Researcher: The target is the anti-sigma regulatory factor (Ser/Thr protein kinase) from Nonomuraea: MPLRCAITADLSLLRSRLHAFALSSGFSGERANDLIIAINEAAANILEHGTGSGVLTARRDAHGIWVEIVEPGGTLTADHLPPSDPPASAVRGFGLWIIRRLCDVVTVDHPDGHPRLRVHMSDTT

The starting nanobody, numbered sequentially along its chain, is: QLQLVESGGGLVQAGGSMRLSCAASRNVSNYTMGWHRQAPGKQRELVAKIVRRFTGYADSVKGRFTISRDNTKNTVYLQMNSLKVEDTAVYYCAAMAGGGIPDYWGQGTQVTVSS

A model of the two together, with the target as the first chain:
Amino acid sequence: MPLRCAITADLSLLRSRLHAFALSSGFSGERANDLIIAINEAAANILEHGTGSGVLTARRDAHGIWVEIVEPGGTLTADHLPPSDPPASAVRGFGLWIIRRLCDVVTVDHPDGHPRLRVHMSDTT
Amino acid sequence: QLQLVESGGGLVQAGGSMRLSCAASRNVSNYTMGWHRQAPGKQRELVAKIVRRFTGYADSVKGRFTISRDNTKNTVYLQMNSLKVEDTAVYYCAAMAGGGIPDYWGQGTQVTVSS
């Protein structure tokens, strides 16, 4: 059931795979679309401003789904995540801010020394 | 296939205002919509984008330009105030899935700011 895939320039394929995972995990509609927008922003950032490679994993837990992106050799840190209150507007930081706004939980840590962006979408009842 | 058509460009004096419109051929509420511009001899640059109700702007236009959308009309707007000669460019509407390369582009509309 878990999803694992490489971040490549084919972001359309990534979105399709993540959408299928979200549906199979009980997420649909606006919540699923919000997750896909957020993950596309993160993947695009790696391709355009990062190292150009990364690995996405997704899994369901008891309360929702986690999606994680690890960027080997990347420089992302928790301090790069913008405040939860919106900055009025910032194109360069907009992607990370949008991820914070669309997902329920967003964190950055460094397992094995590489940045890992993690997002969680809780079940809504 | 999504089609995007820009309108509202033209000639304006520095300090003036202009509103660009981008009509989409179908519903775009699920897309990130944006305005890019390309001045002669320069690379195309993102000017503004809108995701849901959230907006972002290039530093060069912050406080002067406002992006908005009307999902009932499938239309995205760029209100441009306090225009400068440096704002002269072809302006393109774009639809994209997030912050990457846009999936769809309009044909562009020329904005010329005269001193």

Modeller: All structures and binding effects here are computed predictions, not measurements.

Researcher: Does binding get better or worse with V to M at position 51, in the binder's CDR2?

Modeller: V51 has no reliable contacts, because the starting design's placement on the target is uncertain. Predicted binding gets worse. The longer methionine leaves the placement unresolved, so the cause is unclear.

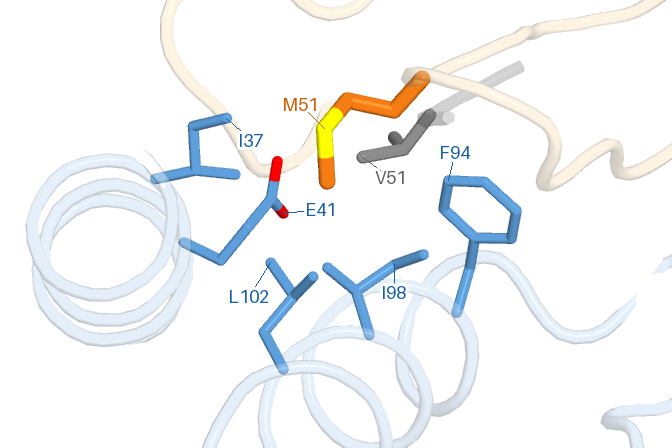
V to M at position 51, with the old side chain gray, the new one orange, and target I37, E41, F94, I98 and L102 blue. Throughout, dashed lines are the polar contacts of just the one model drawn; a bond that most other predictions lack is treated as absent in the text.

Researcher: Is binding gained or reduced with N to P at position 30, in CDR1, plus Y to P at position 57, in CDR2?

Modeller: Neither original residue has a known partner, and predicted binding is about unchanged. Prolines restrict the backbone, but no clear pose emerges.

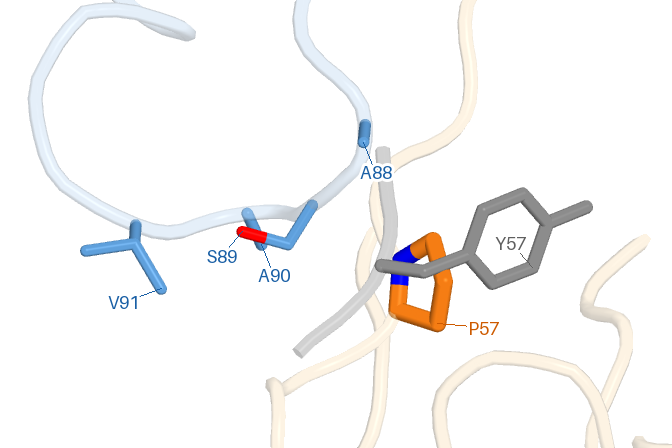
Y to P at position 57, with target A88, S89, A90 and V91.

Researcher: Is the variant with D to H at position 103, in CDR3, the better binder?

Modeller: D103 cannot be placed against the target. The variant is predicted comparable, and removing the negative charge leaves the docking uncertain.

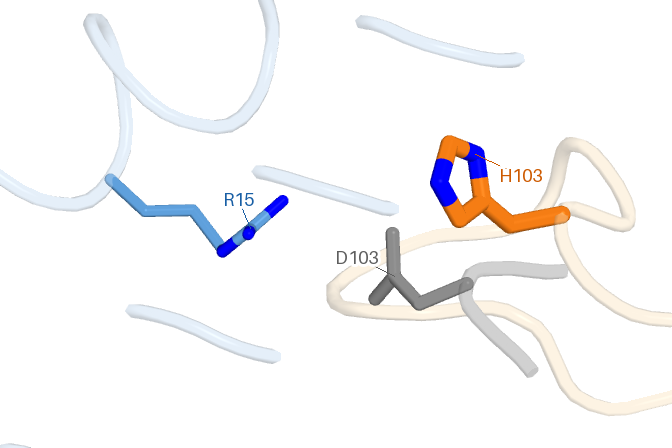
D to H at position 103, with target R15.

Researcher: Rate Y to R at position 57: helps, hurts, or neutral?

Modeller: Y57 has no established contacts, and the prediction is neutral. Trading its ring for a positive charge establishes none either.

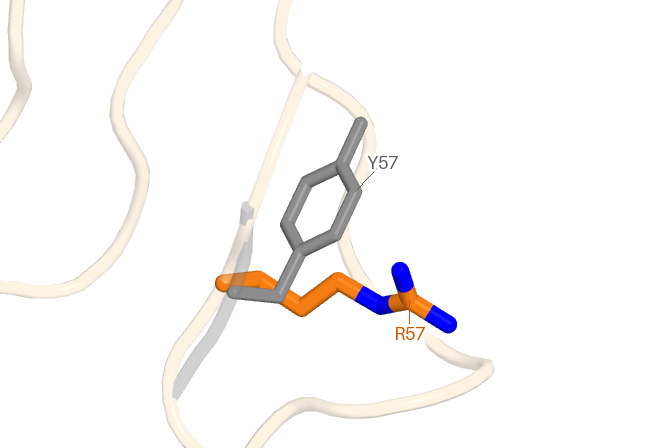
Y to R at position 57, with the old binder overlaid on the new pose and no target residue close enough to draw.

Researcher: Is R to M at position 52 with Y to L at position 57 worth it?

Modeller: The partners of both CDR2 residues are unknown. No change in binding is expected, and the two hydrophobic replacements find no definite site.

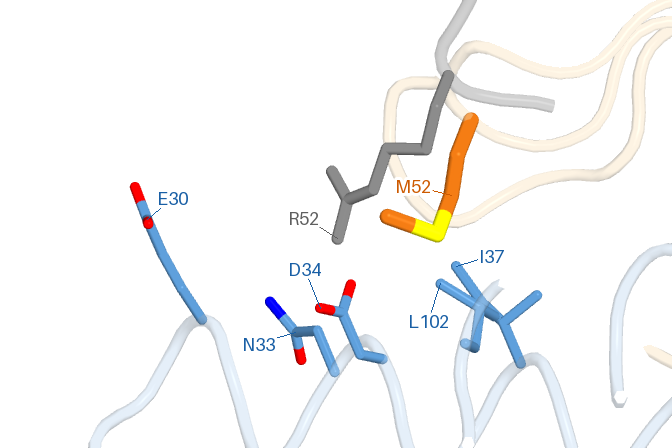
R to M at position 52, with target E30, N33, D34, I37 and L102.

Researcher: Better or worse with R to Y at position 52 and, in CDR3, A to E at position 97 and G to S at position 98?

Modeller: None of the three has dependable contacts beforehand. Most likely neither, by the prediction, and the orientation stays in doubt.

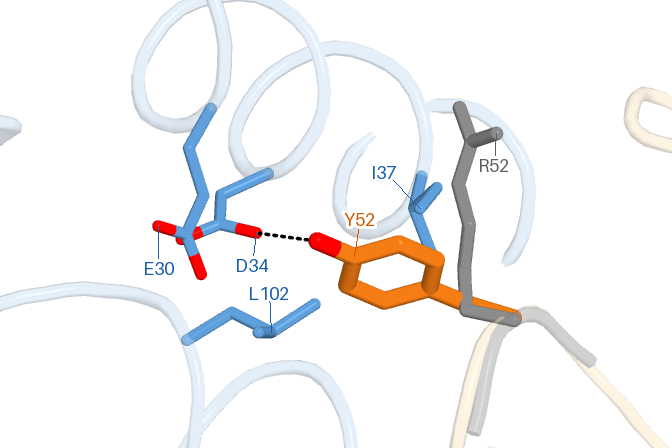
R to Y at position 52, old binder overlaid on the new pose, with target E30, D34, I37 and L102.

Researcher: Is binding gained or reduced with K to V at position 49, in CDR2, and G to D at position 99, in CDR3?

Modeller: What K49 and G99 touch is unclear. Computed binding stays about level, and this more negative variant also lacks a settled pose.

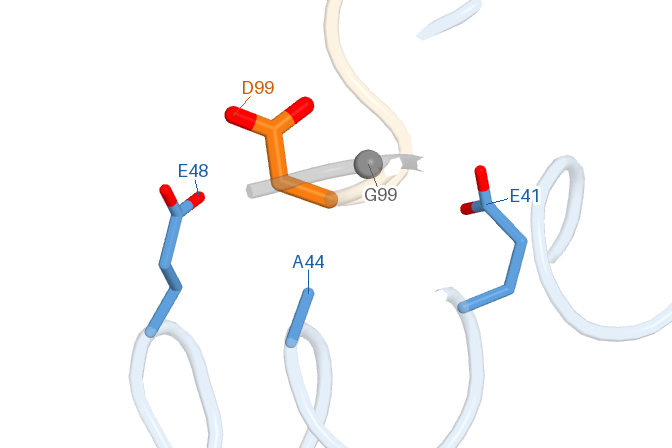
G to D at position 99, with target E41, A44 and E48.

Researcher: Does Y to M at position 57 make a better binder?

Modeller: Starting again from the unplaced Y57, no: it is predicted comparable, with no trustworthy contacts. Very different residues here have made little difference, suggesting this position is not what limits the design.

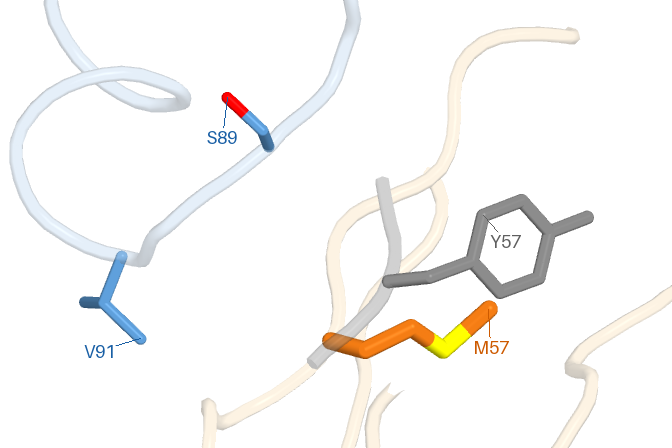
Y to M at position 57, with target S89 and V91.

Researcher: How do you rate F to V at position 54, in CDR2, with G to K at position 98?

Modeller: Neither has assignable contacts beforehand. The pair is predicted to hurt, but without a credible pose or separate swaps, neither can be blamed. The starting sequence remains the working design.

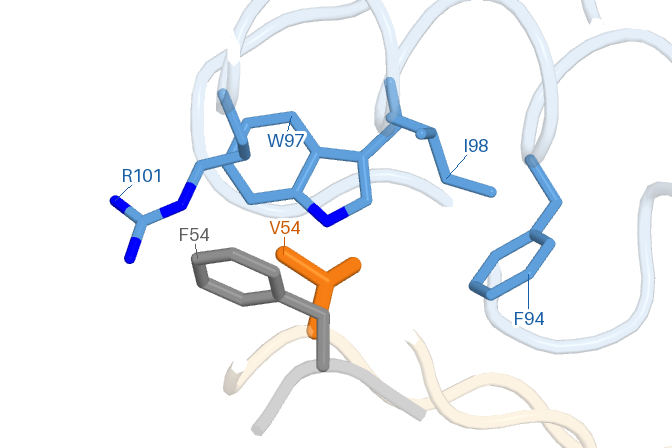
F to V at position 54, with target F94, W97, I98 and R101.

Researcher: Is it worth combining R to Y at position 52, I to K at position 101 and D to H at position 103?

Modeller: All three start without defined partners. Probably, yes: a gain is predicted, and this becomes the working design. A clear pose appears, with Y52 against target I37. K101, in CDR3, lies against target E48 and makes a backbone hydrogen bond to it, while H103 has no consistent contact.

The aromatic ring plausibly suits hydrophobic I37, and lysine the acidic surface. Still, the swaps at 52 and 103 appeared earlier without a gain, and K101 is never tried alone, so credit goes to the combination.

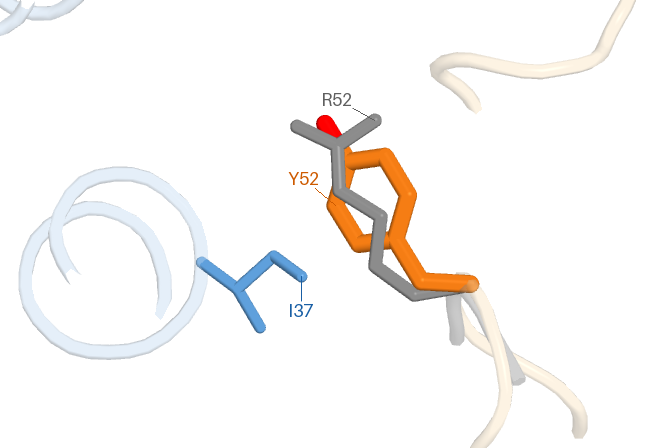
R to Y at position 52, old binder overlaid on the new pose, with target I37.

Researcher: Does binding get better or worse with F to M at position 54?

Modeller: F54 now rests against W97, I98 and L102 on a target helix. Binding is predicted to get far worse, and the pose becomes uncertain. Methionine is hydrophobic too, but its flexible chain probably cannot replace a broad, rigid ring.

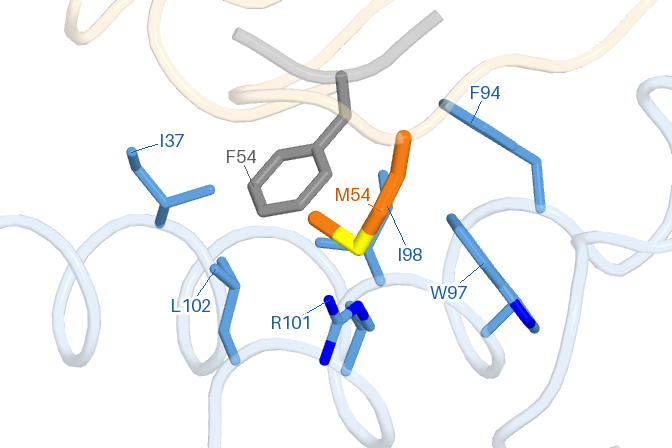
F to M at position 54, with target residues including W97, I98 and L102.

Researcher: Is binding gained or reduced with F to W at position 54?

Modeller: The same three contacts are at stake. Reduced, the prediction says, again with no dependable pose. Tryptophan costs less than methionine, which suggests that a ring helps but this one is too large or differently shaped. F54 stays.

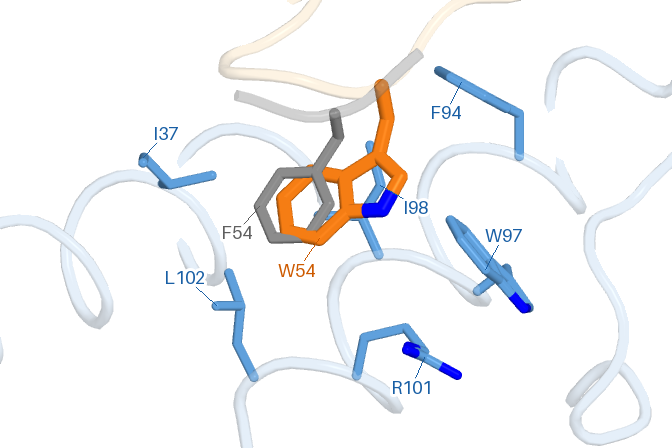
F to W at position 54, with target residues including F94, W97, I98 and L102.

Researcher: Is the variant with T to Q at position 55 and G to S at position 100 the better binder?

Modeller: T55, in CDR2, grazes target S89, F94 and W97, and G100, in CDR3, makes a backbone hydrogen bond to target E48. No, it is predicted comparable, so neither swap is kept. Q55 only brushes target A88 and F94. S100 keeps the backbone bond and adds another hydrogen bond to E48, which may merely replace one to water.

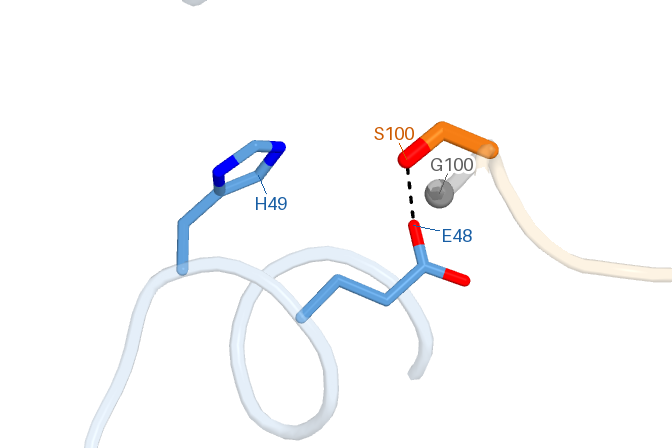
G to S at position 100, with target E48 and H49.

Researcher: Rate these together: V to L at position 51, F to T at position 54 and G to S at position 100.

Modeller: V51 sits against target F94 and I98, F54 covers its hydrophobic patch, and G100 bonds to target E48. The set is predicted to hurt badly, leaving no reliable pose. Small, polar threonine at 54 is the likeliest cause, given the other losses there, though it is not isolated.

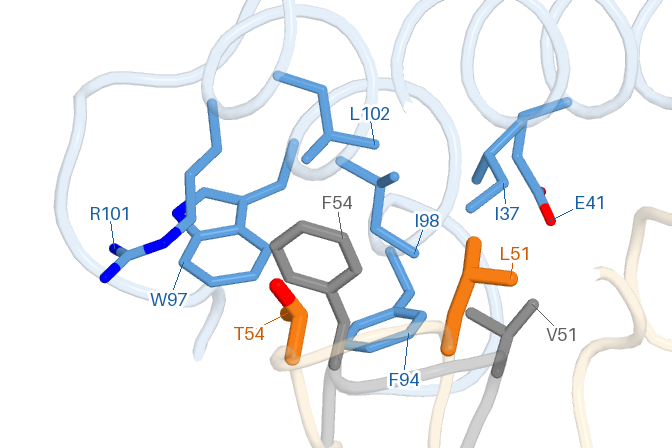
F to T at position 54 and V to L at position 51, with target residues including I37, F94, W97 and I98.

Researcher: Is K to Y at position 49 worth it?

Modeller: K49 lies along target F94. Probably not; binding is predicted to fall, and the placement becomes doubtful. A bulky ring may not fit where the slender lysine does.

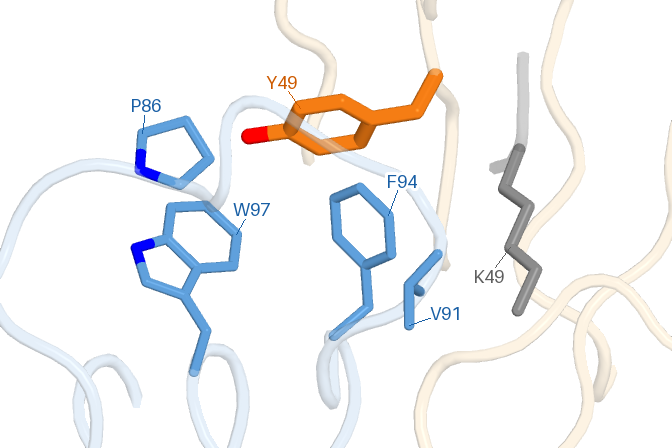
K to Y at position 49, with target P86, V91, F94 and W97.

Researcher: Better or worse with N to F at position 30 and G to D at position 99?

Modeller: N30 makes no lasting contact, and G99 only skims target E41 and A44. Better, by the prediction, and both swaps join the working design.

The pose shifts. F30 nestles against target R15, I36, I37 and N40, with a backbone hydrogen bond to N40. D99 meets target V91, R92 and F94, makes a backbone hydrogen bond to N45, and bonds to the backbone of G93 and G95. Binder Y52 also reaches target D34 and L102, and binder R53 forms a salt bridge with target E30.

The added packing and hydrogen bonds probably outweigh repulsion between D99 and nearby target E41. Neither swap is isolated, and D99 brought no gain in its earlier pairing, so context may matter.

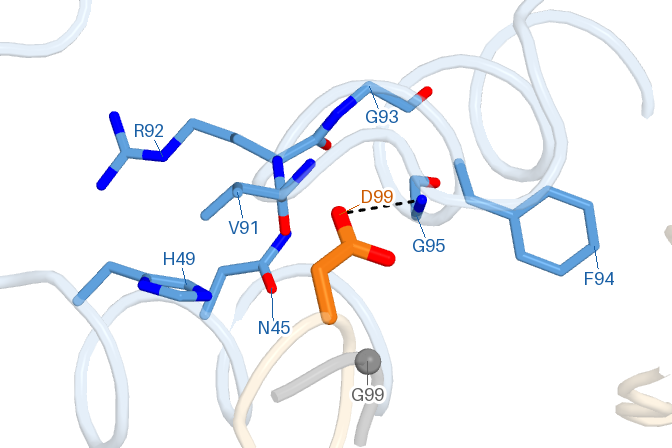
G to D at position 99, old binder overlaid on the new pose, with target N45, H49 and V91 through G95.

Researcher: Is binding gained or reduced with V to L at position 51 alone?

Modeller: V51 still touches target F94 and I98. A gain is predicted, and L51 is kept. It contacts target I37, E41 and I98, while binder T32 picks up F94. Leucine's extra reach seems to bridge two target helices. Length alone is unlikely to explain this, since methionine fared worse, though it is unbranched and was tried before the pose settled. Leucine's earlier loss came alongside the removal of F54.

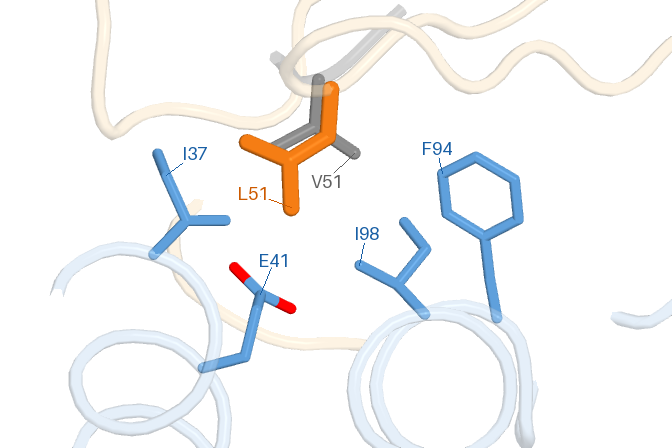
V to L at position 51, with target I37, E41, F94 and I98.

Researcher: Do F to L at position 30, T to N at position 32 and H to V at position 103 make a better binder?

Modeller: In CDR1, F30 covers target R15, I36, I37 and N40, and T32 touches F94. H103 by now leans on target E48 and hydrogen bonds to it. No, the variant is predicted far worse and is dropped. Its pose is unresolved. Losing a ring, putting an amide beside F94 and removing a hydrogen bond could each contribute.

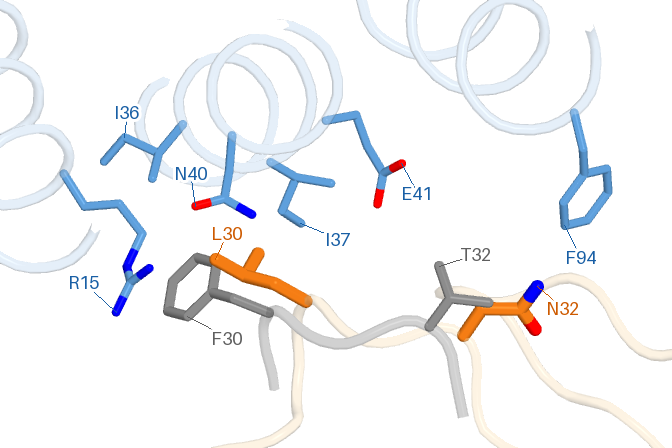
F to L at position 30 and T to N at position 32, with target R15, I36, I37, N40, E41 and F94.

Researcher: Does G to A at position 56 help, hurt, or neither?

Modeller: G56, in CDR2, has only glancing contact with target A88 and F94. The swap is predicted to help and is kept. A56 presses against F94, its methyl probably filling a small gap. The gain comes despite losing the salt bridge from binder R53 to target E30 and a backbone hydrogen bond from binder G100 to target H49.

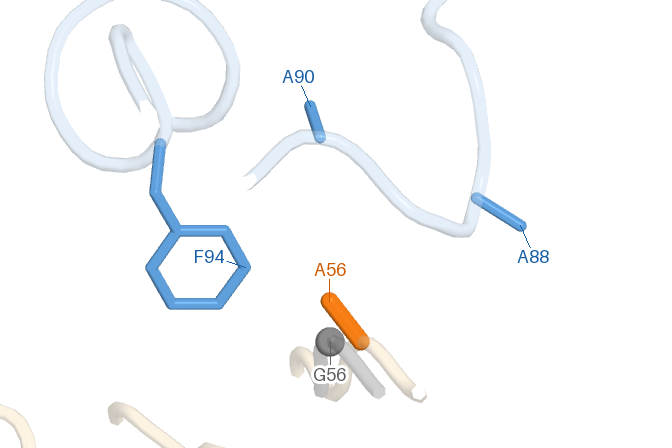
G to A at position 56, with target A88, A90 and F94.

Researcher: Which design is best overall?

Modeller: The working design carrying F30, L51, Y52, A56, D99, K101 and H103. It has a confidently modelled interface and is predicted to bind far better than the start: QLQLVESGGGLVQAGGSMRLSCAASRNVSFYTMGWHRQAPGKQRELVAKILYRFTAYADSVKGRFTISRDNTKNTVYLQMNSLKVEDTAVYYCAAMAGDGKPHYWGQGTQVTVSS

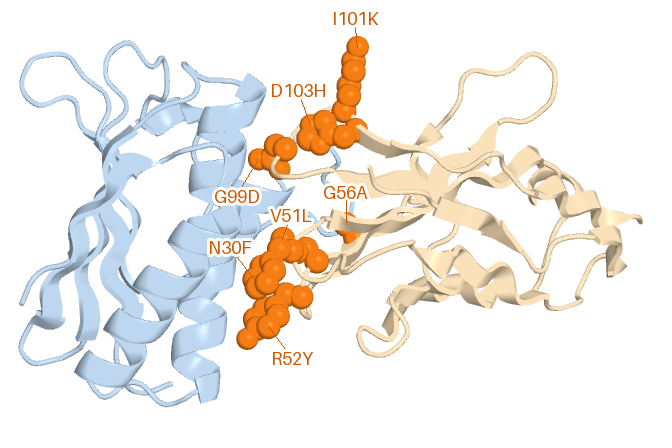
The final complex, target pale blue and binder pale orange, with side chains that differ from the start as orange spheres.

Researcher: What does this target want from a binder?

Modeller: The predictions favor closely fitted hydrophobic cover over target I37, F94, W97, I98 and L102. CDR2 supplies most of it: phenylalanine at 54, leucine at 51, tyrosine at 52 and a small alanine at 56. Binder K49 and T32 help surround target F94, and phenylalanine at 30 extends the cover toward target I36 and R15.

Polar contacts border that patch. Binder Y52 hydrogen bonds to target D34, and binder R53 forms a salt bridge with it. Lysine at 49 bonds to the target backbone at A90 and V91, and aspartate at 99 does so at F94 and G95, while binder H103 rests on target E48.

The predictions argue against replacing F54, even with a larger ring, against tyrosine at 49, and against changing F30, T32 and H103 together. An extra hydrogen bond to target E48 shows no clear benefit, whereas slightly larger hydrophobic side chains at 51 and 56 are favored once the pose is established.